# Shaping a minibinder for a gamma carbonic anhydrase family protein

A lone tryptophan sits among the methionines, leucines and lysines of a mostly helical site on the target, a gamma carbonic anhydrase family protein from Flavobacteriaceae. Nothing here is tested at the bench: structures and binding effects alike are computed.

Target: MKKQENNSYIHSSSFIYGNCKIDSKSSVWPLVVMRAEDHHILINEQTNIQDGTIIHVGYRHPVIIGKNCTVGHKVLIHGAIIGNDCVIGSGAMILDGAIIEDGCVVEAGAIIREGEIVKNTLGKQAFEQTIKNRFLSLMYYENAKAYAEGNYRLWSEPEFKKQQKKVLIEMMMEAKNQNEKSTF

Starting binder: SMSEIFELFLRLVWNNLSPEDKEIAEDARAKLRAAGDNPSPEQKQQFEDIIDRNIGAILVGRR

Backbone model:
């Protein structure tokens, strides 16, 4: 991992061409390909793009991925818009004009067809899924920092596990307070 | 409260718990509810142990 000036992290084995913007705390893992010839690719804050994923703009379709997303291994994203707090399962294909709403989990190996809209229908469970998705994205940000320093085993360290348990509890407490306010 | 946070945690990881951990978690939840605002050190430790064993389920994309 190489730390960029804006505090994003890009692996040297990944190839990024054209109009691509990768925001702070985001990470691009090994063997990722991004190509933005006719439109732009935007990777919003604290989003991680895992190993072997291919992102390509489509005809008249940019690729926009929201904040705090995890895009799994060997995903194909072609001309699609992904909201905030999403998890894209490994091996998924997401095609031109598809829209993934905030807080969604796309199953591993799923095919989201052209123009398809994946809606978040979880109701109260959307709150819980958002906590999981944000925690996962934060953990990958911490892991990208560790990789940039030559530490490939951060998640196994006892002190890191202890600190991340505290972070999760704080996230759960904060999210619970926010959810209670929204019920008024 | 500790009971409410534990219930939220269990909802986050429930589908990844072993059958044994599901039984332990139900017992721990019941004990924390009964203790109200004053759980014993052992009840707190049981809660912490379940979190420690299962927090990794949030990190794994595998189902």
């Amino acid at each position: 991992m190489k730390k960029q000036e804006n505090n994003s992290y890009i692996h040297s084995s990944s190839f990024i061409y054209g109009n691509c913007k990768i925001d702070s705390k985001s990470s691009v893992w090994p063997l990722v390909v991004m190509r933005a010839e006719d439109h732009h690719i935007l990777i919003n804050e604290q989003t991680n793009i895992q190993d072997g994923t291919i992102i390509h703009v489509g005809y008249r379709h940019p690729v926009i991925i929201g904040k705090n997303c995890t895009v799994g291994h060997k995903v194909l994203i072609h001309g699609a818009i992904i909201g905030n707090d999403c998890v894209i399962g490994s091996g998924a294909m997401i095609l031109d004009g598809a829209i993934i709403e905030d807080g969604c989990v796309v199953e591993a190996g799923a095919i989201i067809r052209e123009g398809e809209i994946v809606k978040n229908t979880l109701g109260k469970q959307a709150f819980e899924q958002t906590i999981k998705n944000r925690f996962l994205s934060l953990m990958y940000y911490e892991n990208a920092k560790a990789y940039a320093e030559g530490n490939y085993r951060l998640w196994s360290e006892p002190e890191f596990k202890k600190q991340q348990k505290k972070v999760l509890i704080e996230m759960m407490m904060e999210a619970k307070n926010q959810n209670e306010k929204s019920t008024f | 409260s500790m009971s409410e946070i534990f219930e939220l945690f269990l909802r986050l990881v429930w589908n990844n718990l072993s059958p044994e951990d599901k039984e332990i978690a139900e017992d721990a939840r019941a004990k924390l509810r009964a203790a109200g605002d004053n759980p014993s050190p052992e009840q707190k430790q049981q809660f912490e142990d379940i979190i420690d064993r299962n927090i990794g389920a949030i990190l794994v994309g595998r189902r």

Below, residues numbered up to 63 belong to the binder, and all higher numbers to the target. Each step alters the best design so far, called the parent, and is compared with it.

## Step 1: F9L and R11F

F9 rests against L168 and M172, while R11 forms a salt bridge with E128. What happens with leucine at 9 and phenylalanine at 11?

Result: The pair is predicted to weaken binding. The variant has no reliable placement, so either the lost ring or the lost charge could be responsible.

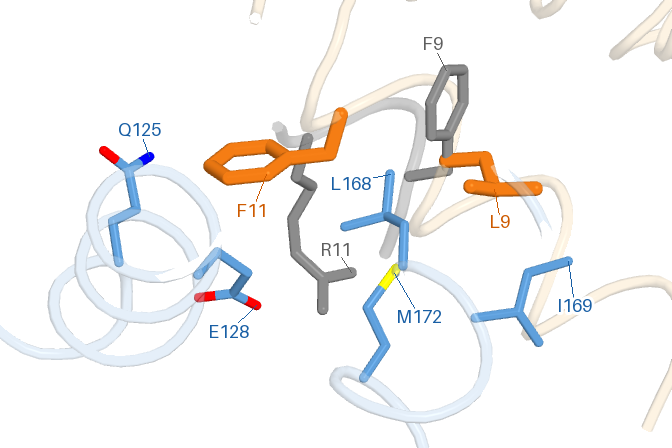
F9L and R11F near the target's E128, L168 and M172, with old side chains gray, new ones orange and target residues blue. Throughout, dashed lines are the polar contacts of just the one model drawn; the text goes by what most predictions agree on, which may be fewer bonds.

## Step 2: R62L

R62, in the binder's tail, has no steady partner. How does leucine compare?

Result: Predicted binding is essentially unchanged, and the parent stays. L62 meets V87 and L136, and R63 reaches W155, but these contacts bring no clear advantage.

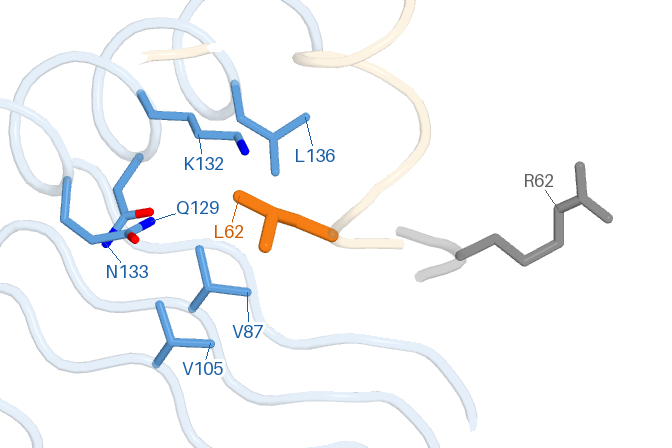
R62L near V87, V105 and L136, with the old binder laid onto the new pose.

## Step 3: D52E

D52, in helix 3, forms a salt bridge with K165. What does a longer acid do?

Result: This replacement is predicted to strengthen binding greatly and gives the new parent. E52 keeps the bridge and also lies against K161 and K162, while I51 gains I169 and L12 loses M172. The extra methylene probably lets the acid sit better among the lysines.

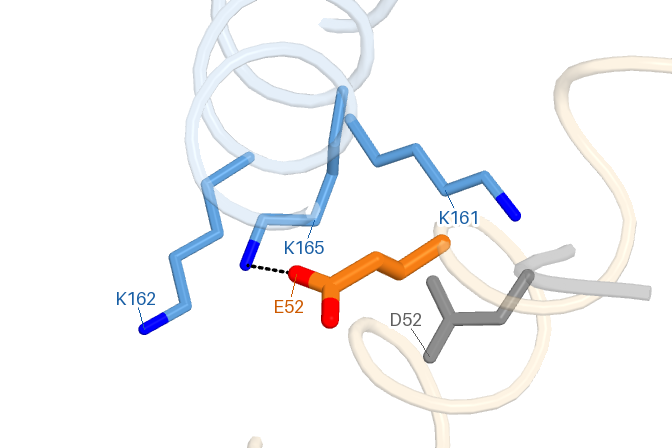
D52E beside K161, K162 and K165.

## Step 4: I5M and I51V

I5 touches M172 and M173; I51 touches K165 and I169. How do a flexible methionine and a shorter valine fare?

Result: Together they are predicted to weaken binding. M5 loses M172 and V51 loses I169, suggesting looser hydrophobic packing, though neither replacement is isolated.

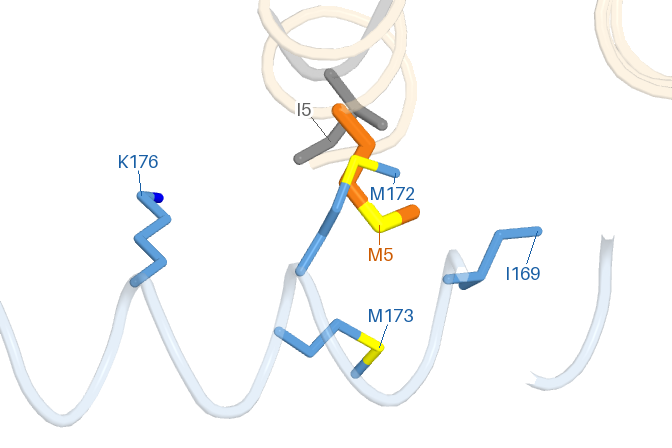
I5M near I169, M172, M173 and K176.

## Step 5: I5M and R11N

What if methionine replaces I5, beside M172 and M173, while asparagine replaces R11, the partner of E128?

Result: Binding is again predicted to weaken. M5 keeps both methionine contacts, and N11 trades the salt bridge for a hydrogen bond to E128. The missing charge is a plausible cause, but M5 may contribute.

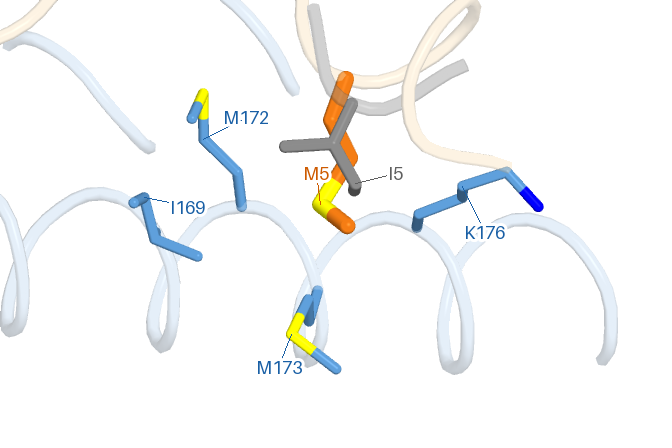
I5M beside M172 and M173.

## Step 6: R11Q

Glutamine is long and polar but neutral. How does it serve in place of R11, which pairs with E128?

Result: On its own, R11Q is predicted to weaken binding. Q11 touches E128 without a salt bridge, and E4 loses its bridge to K176. Contact alone apparently cannot substitute for charge pairing at 11.

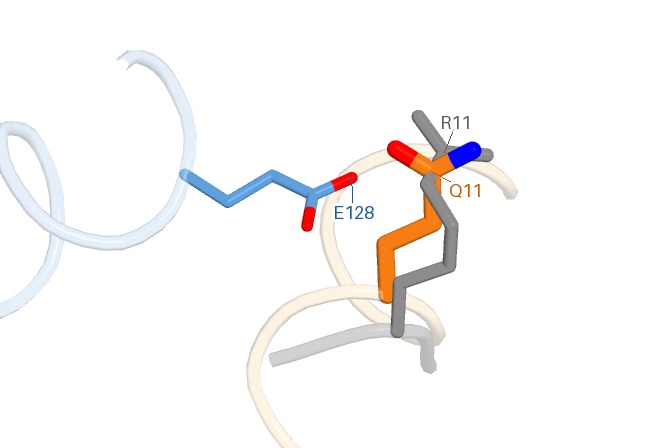
R11Q beside E128.

## Step 7: L59F and R62L

In the current parent, L59 touches F135 and L136, and R62 lies against V87 and L136. What follows from phenylalanine at 59 and leucine at 62?

Result: The combination is predicted to strengthen binding, and both are carried forward. F59 adds M139 and W155, while L62 meets V87, V105 and K132. Since R62L made little difference in an earlier parent, the ring filling this hydrophobic patch is the likelier cause, though L59F is never tried alone.

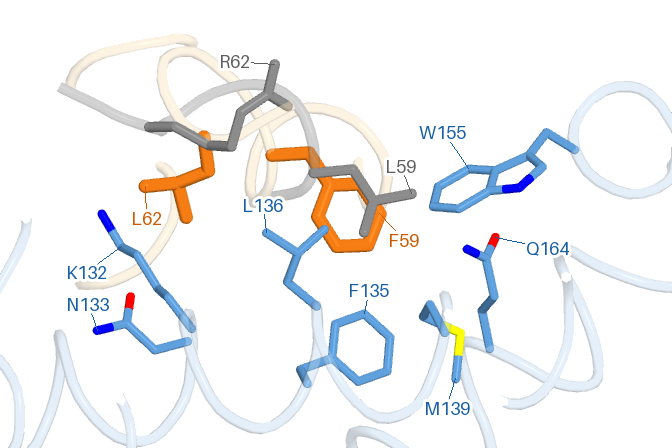
L59F and R62L near F135, L136, M139 and W155.

## Step 8: R11Y

R11 still bridges to E128. What does tyrosine, a ring with a hydroxyl, do here?

Result: It is predicted to weaken binding sharply. Y11 touches E128 and hydrogen-bonds to Q125, but the salt bridge goes. L8 also loses F127 and K176, and L12 loses its backbone hydrogen bond to K132, suggesting that helix 1 sits less well.

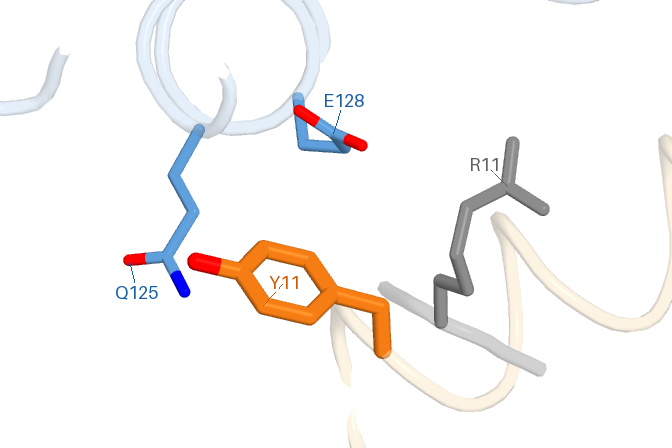
R11Y beside Q125 and E128.

## Step 9: E4Y and R11Y

E4 only grazes K176, while R11 pairs with E128. What if both become tyrosine?

Result: Here too, binding is predicted to weaken greatly. Y4 leans on K176 and Y11 bonds to Q125, but L8 loses F127, I131 and K176. The ring at 4 does not appear to offset the cost of R11Y.

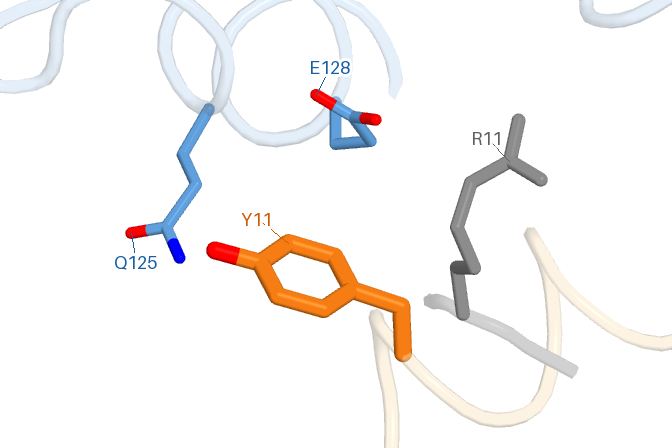
R11Y near Q125 and E128.

## Step 10: L8K and E48D

L8 nestles among F127, I131, M172 and K176, and E48 bridges to K165. How do lysine at 8 and a shorter acid at 48 behave?

Result: These replacements are predicted to weaken binding severely, and the binder's position becomes uncertain. A charge in largely hydrophobic surroundings is probably costly, although D48 may share the blame.

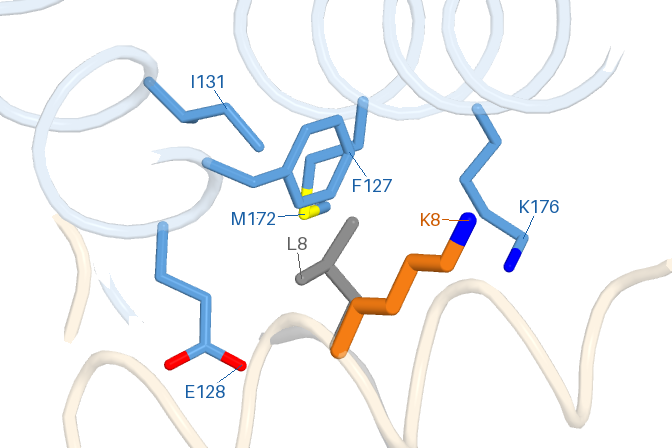
L8K near F127, I131 and M172, with the variant laid onto the earlier design's pose.

## Step 11: A28V and I55V

A28, in helix 2, makes no lasting target contact; I55 touches F135, Q164, K165 and L168. What does valine at both positions bring?

Result: The two are predicted to strengthen binding and join the parent. V28 also lacks a steady partner, and V55 keeps only F135 and Q164. Elsewhere, L12 gains M172, L62 gains L136 and R63 gains Y140. The binder may settle more snugly, but neither replacement can be credited separately.

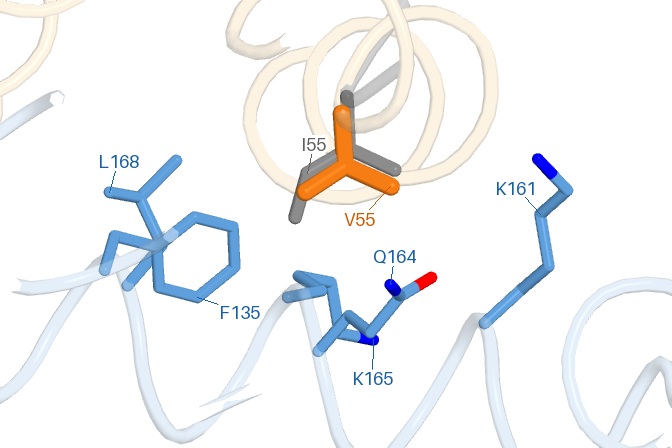
I55V near F135, Q164, K165 and L168.

## Step 12: S3A and I58V

S3 has no regular target partner, whereas I58 touches K132, F135 and L168. What comes of trimming them to alanine and valine?

Result: The pair is predicted to leave binding much as it is, so the parent is retained. A3 makes no steady contact, and V58 gives up L168, seemingly at little cost.

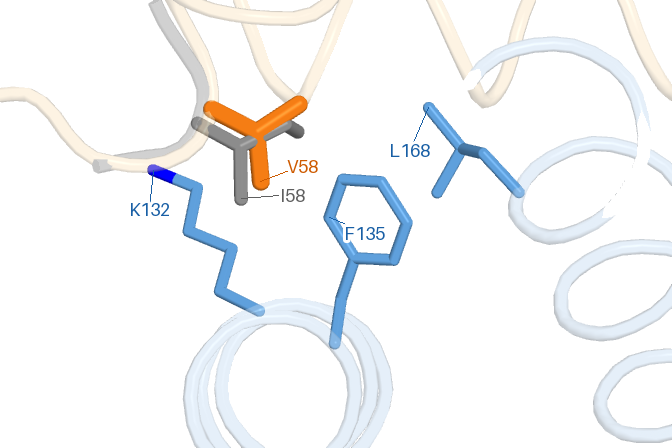
I58V beside K132, F135 and L168.

## Step 13: I58V

What happens when only I58, against K132, F135 and L168, becomes valine?

Result: No appreciable change in binding is predicted, and the parent stands. V58 loses L168 and L62 loses L136. The remaining contacts with K132 and F135 seem sufficient at 58.

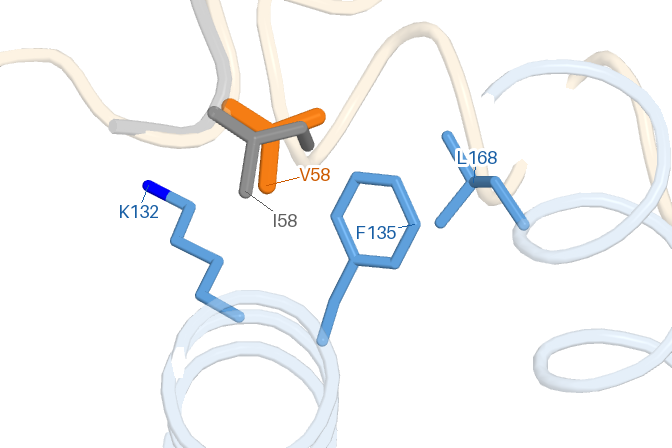
I58V with K132, F135 and L168.

## Step 14: L12Y and E48T

L12 touches E128, K132 and M172, with a backbone hydrogen bond to K132; E48 pairs with K165. How do tyrosine at 12 and threonine at 48 compare?

Result: The change is predicted to weaken binding markedly, and no dependable arrangement emerges. Crowding at 12, loss of the acid at 48, or both could explain it.

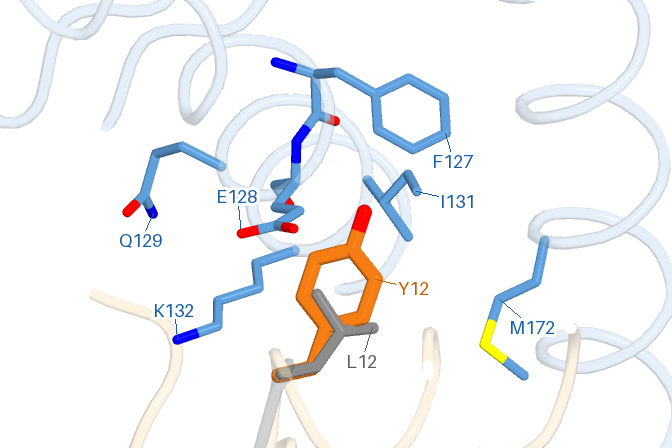
L12Y near E128, K132 and M172, with the variant laid onto the earlier design's pose.

## Step 15: L12V and E48Q

What if L12, against E128, K132 and M172, shrinks to valine while E48, bridged to K165, becomes glutamine?

Result: Binding is predicted to weaken greatly. V12 loses M172 and the backbone bond to K132, while Q48 hydrogen-bonds to K165 without charge pairing. Either loss may matter.

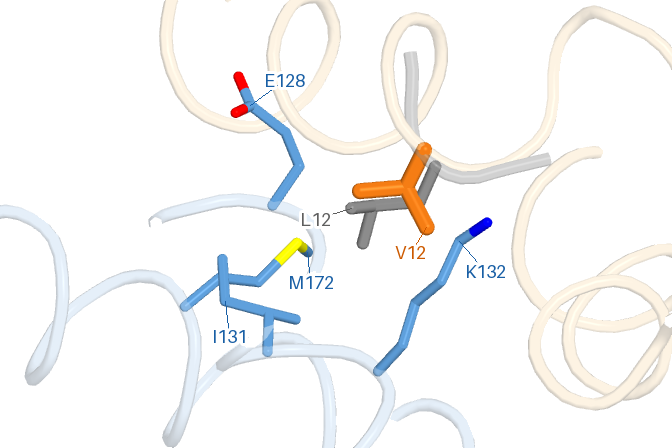
L12V near E128, K132 and M172.

## What this target wants

The best design, from step 11, carries A28V, D52E, I55V, L59F and R62L. It has a confidently modelled interface and is predicted to bind far more strongly than the start.

Final binder: SMSEIFELFLRLVWNNLSPEDKEIAEDVRAKLRAAGDNPSPEQKQQFEDIIERNVGAIFVGLR

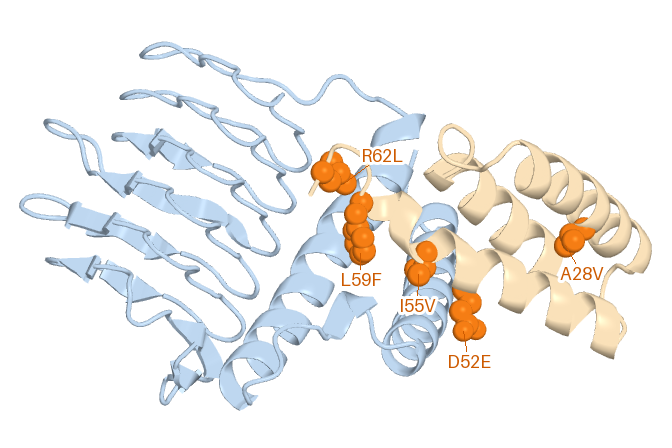
The final complex, with the target pale blue, the binder pale orange and side chains that differ from the start as orange spheres.

The predictions favor hydrophobic contacts flanked by complementary charges. In helix 1, I5, L8, F9 and L12 gather around the target's M172, with arginine at 11 facing E128. In helix 3, glutamates at 48 and 52 pair with K165, the longer acid at 52 being the clearest single gain. I51 covers I169, valine suits 55, and 58 accepts isoleucine or valine. The favored design sets phenylalanine at 59 against F135, L136, M139 and W155, with leucine at 62 beside V87 and V105.

Above all, the predictions argue against neutral side chains at 11. They also discourage a charge at 8, resizing L12, shortening or neutralizing E48, and I5M, F9L or I51V, though that evidence comes only from paired replacements.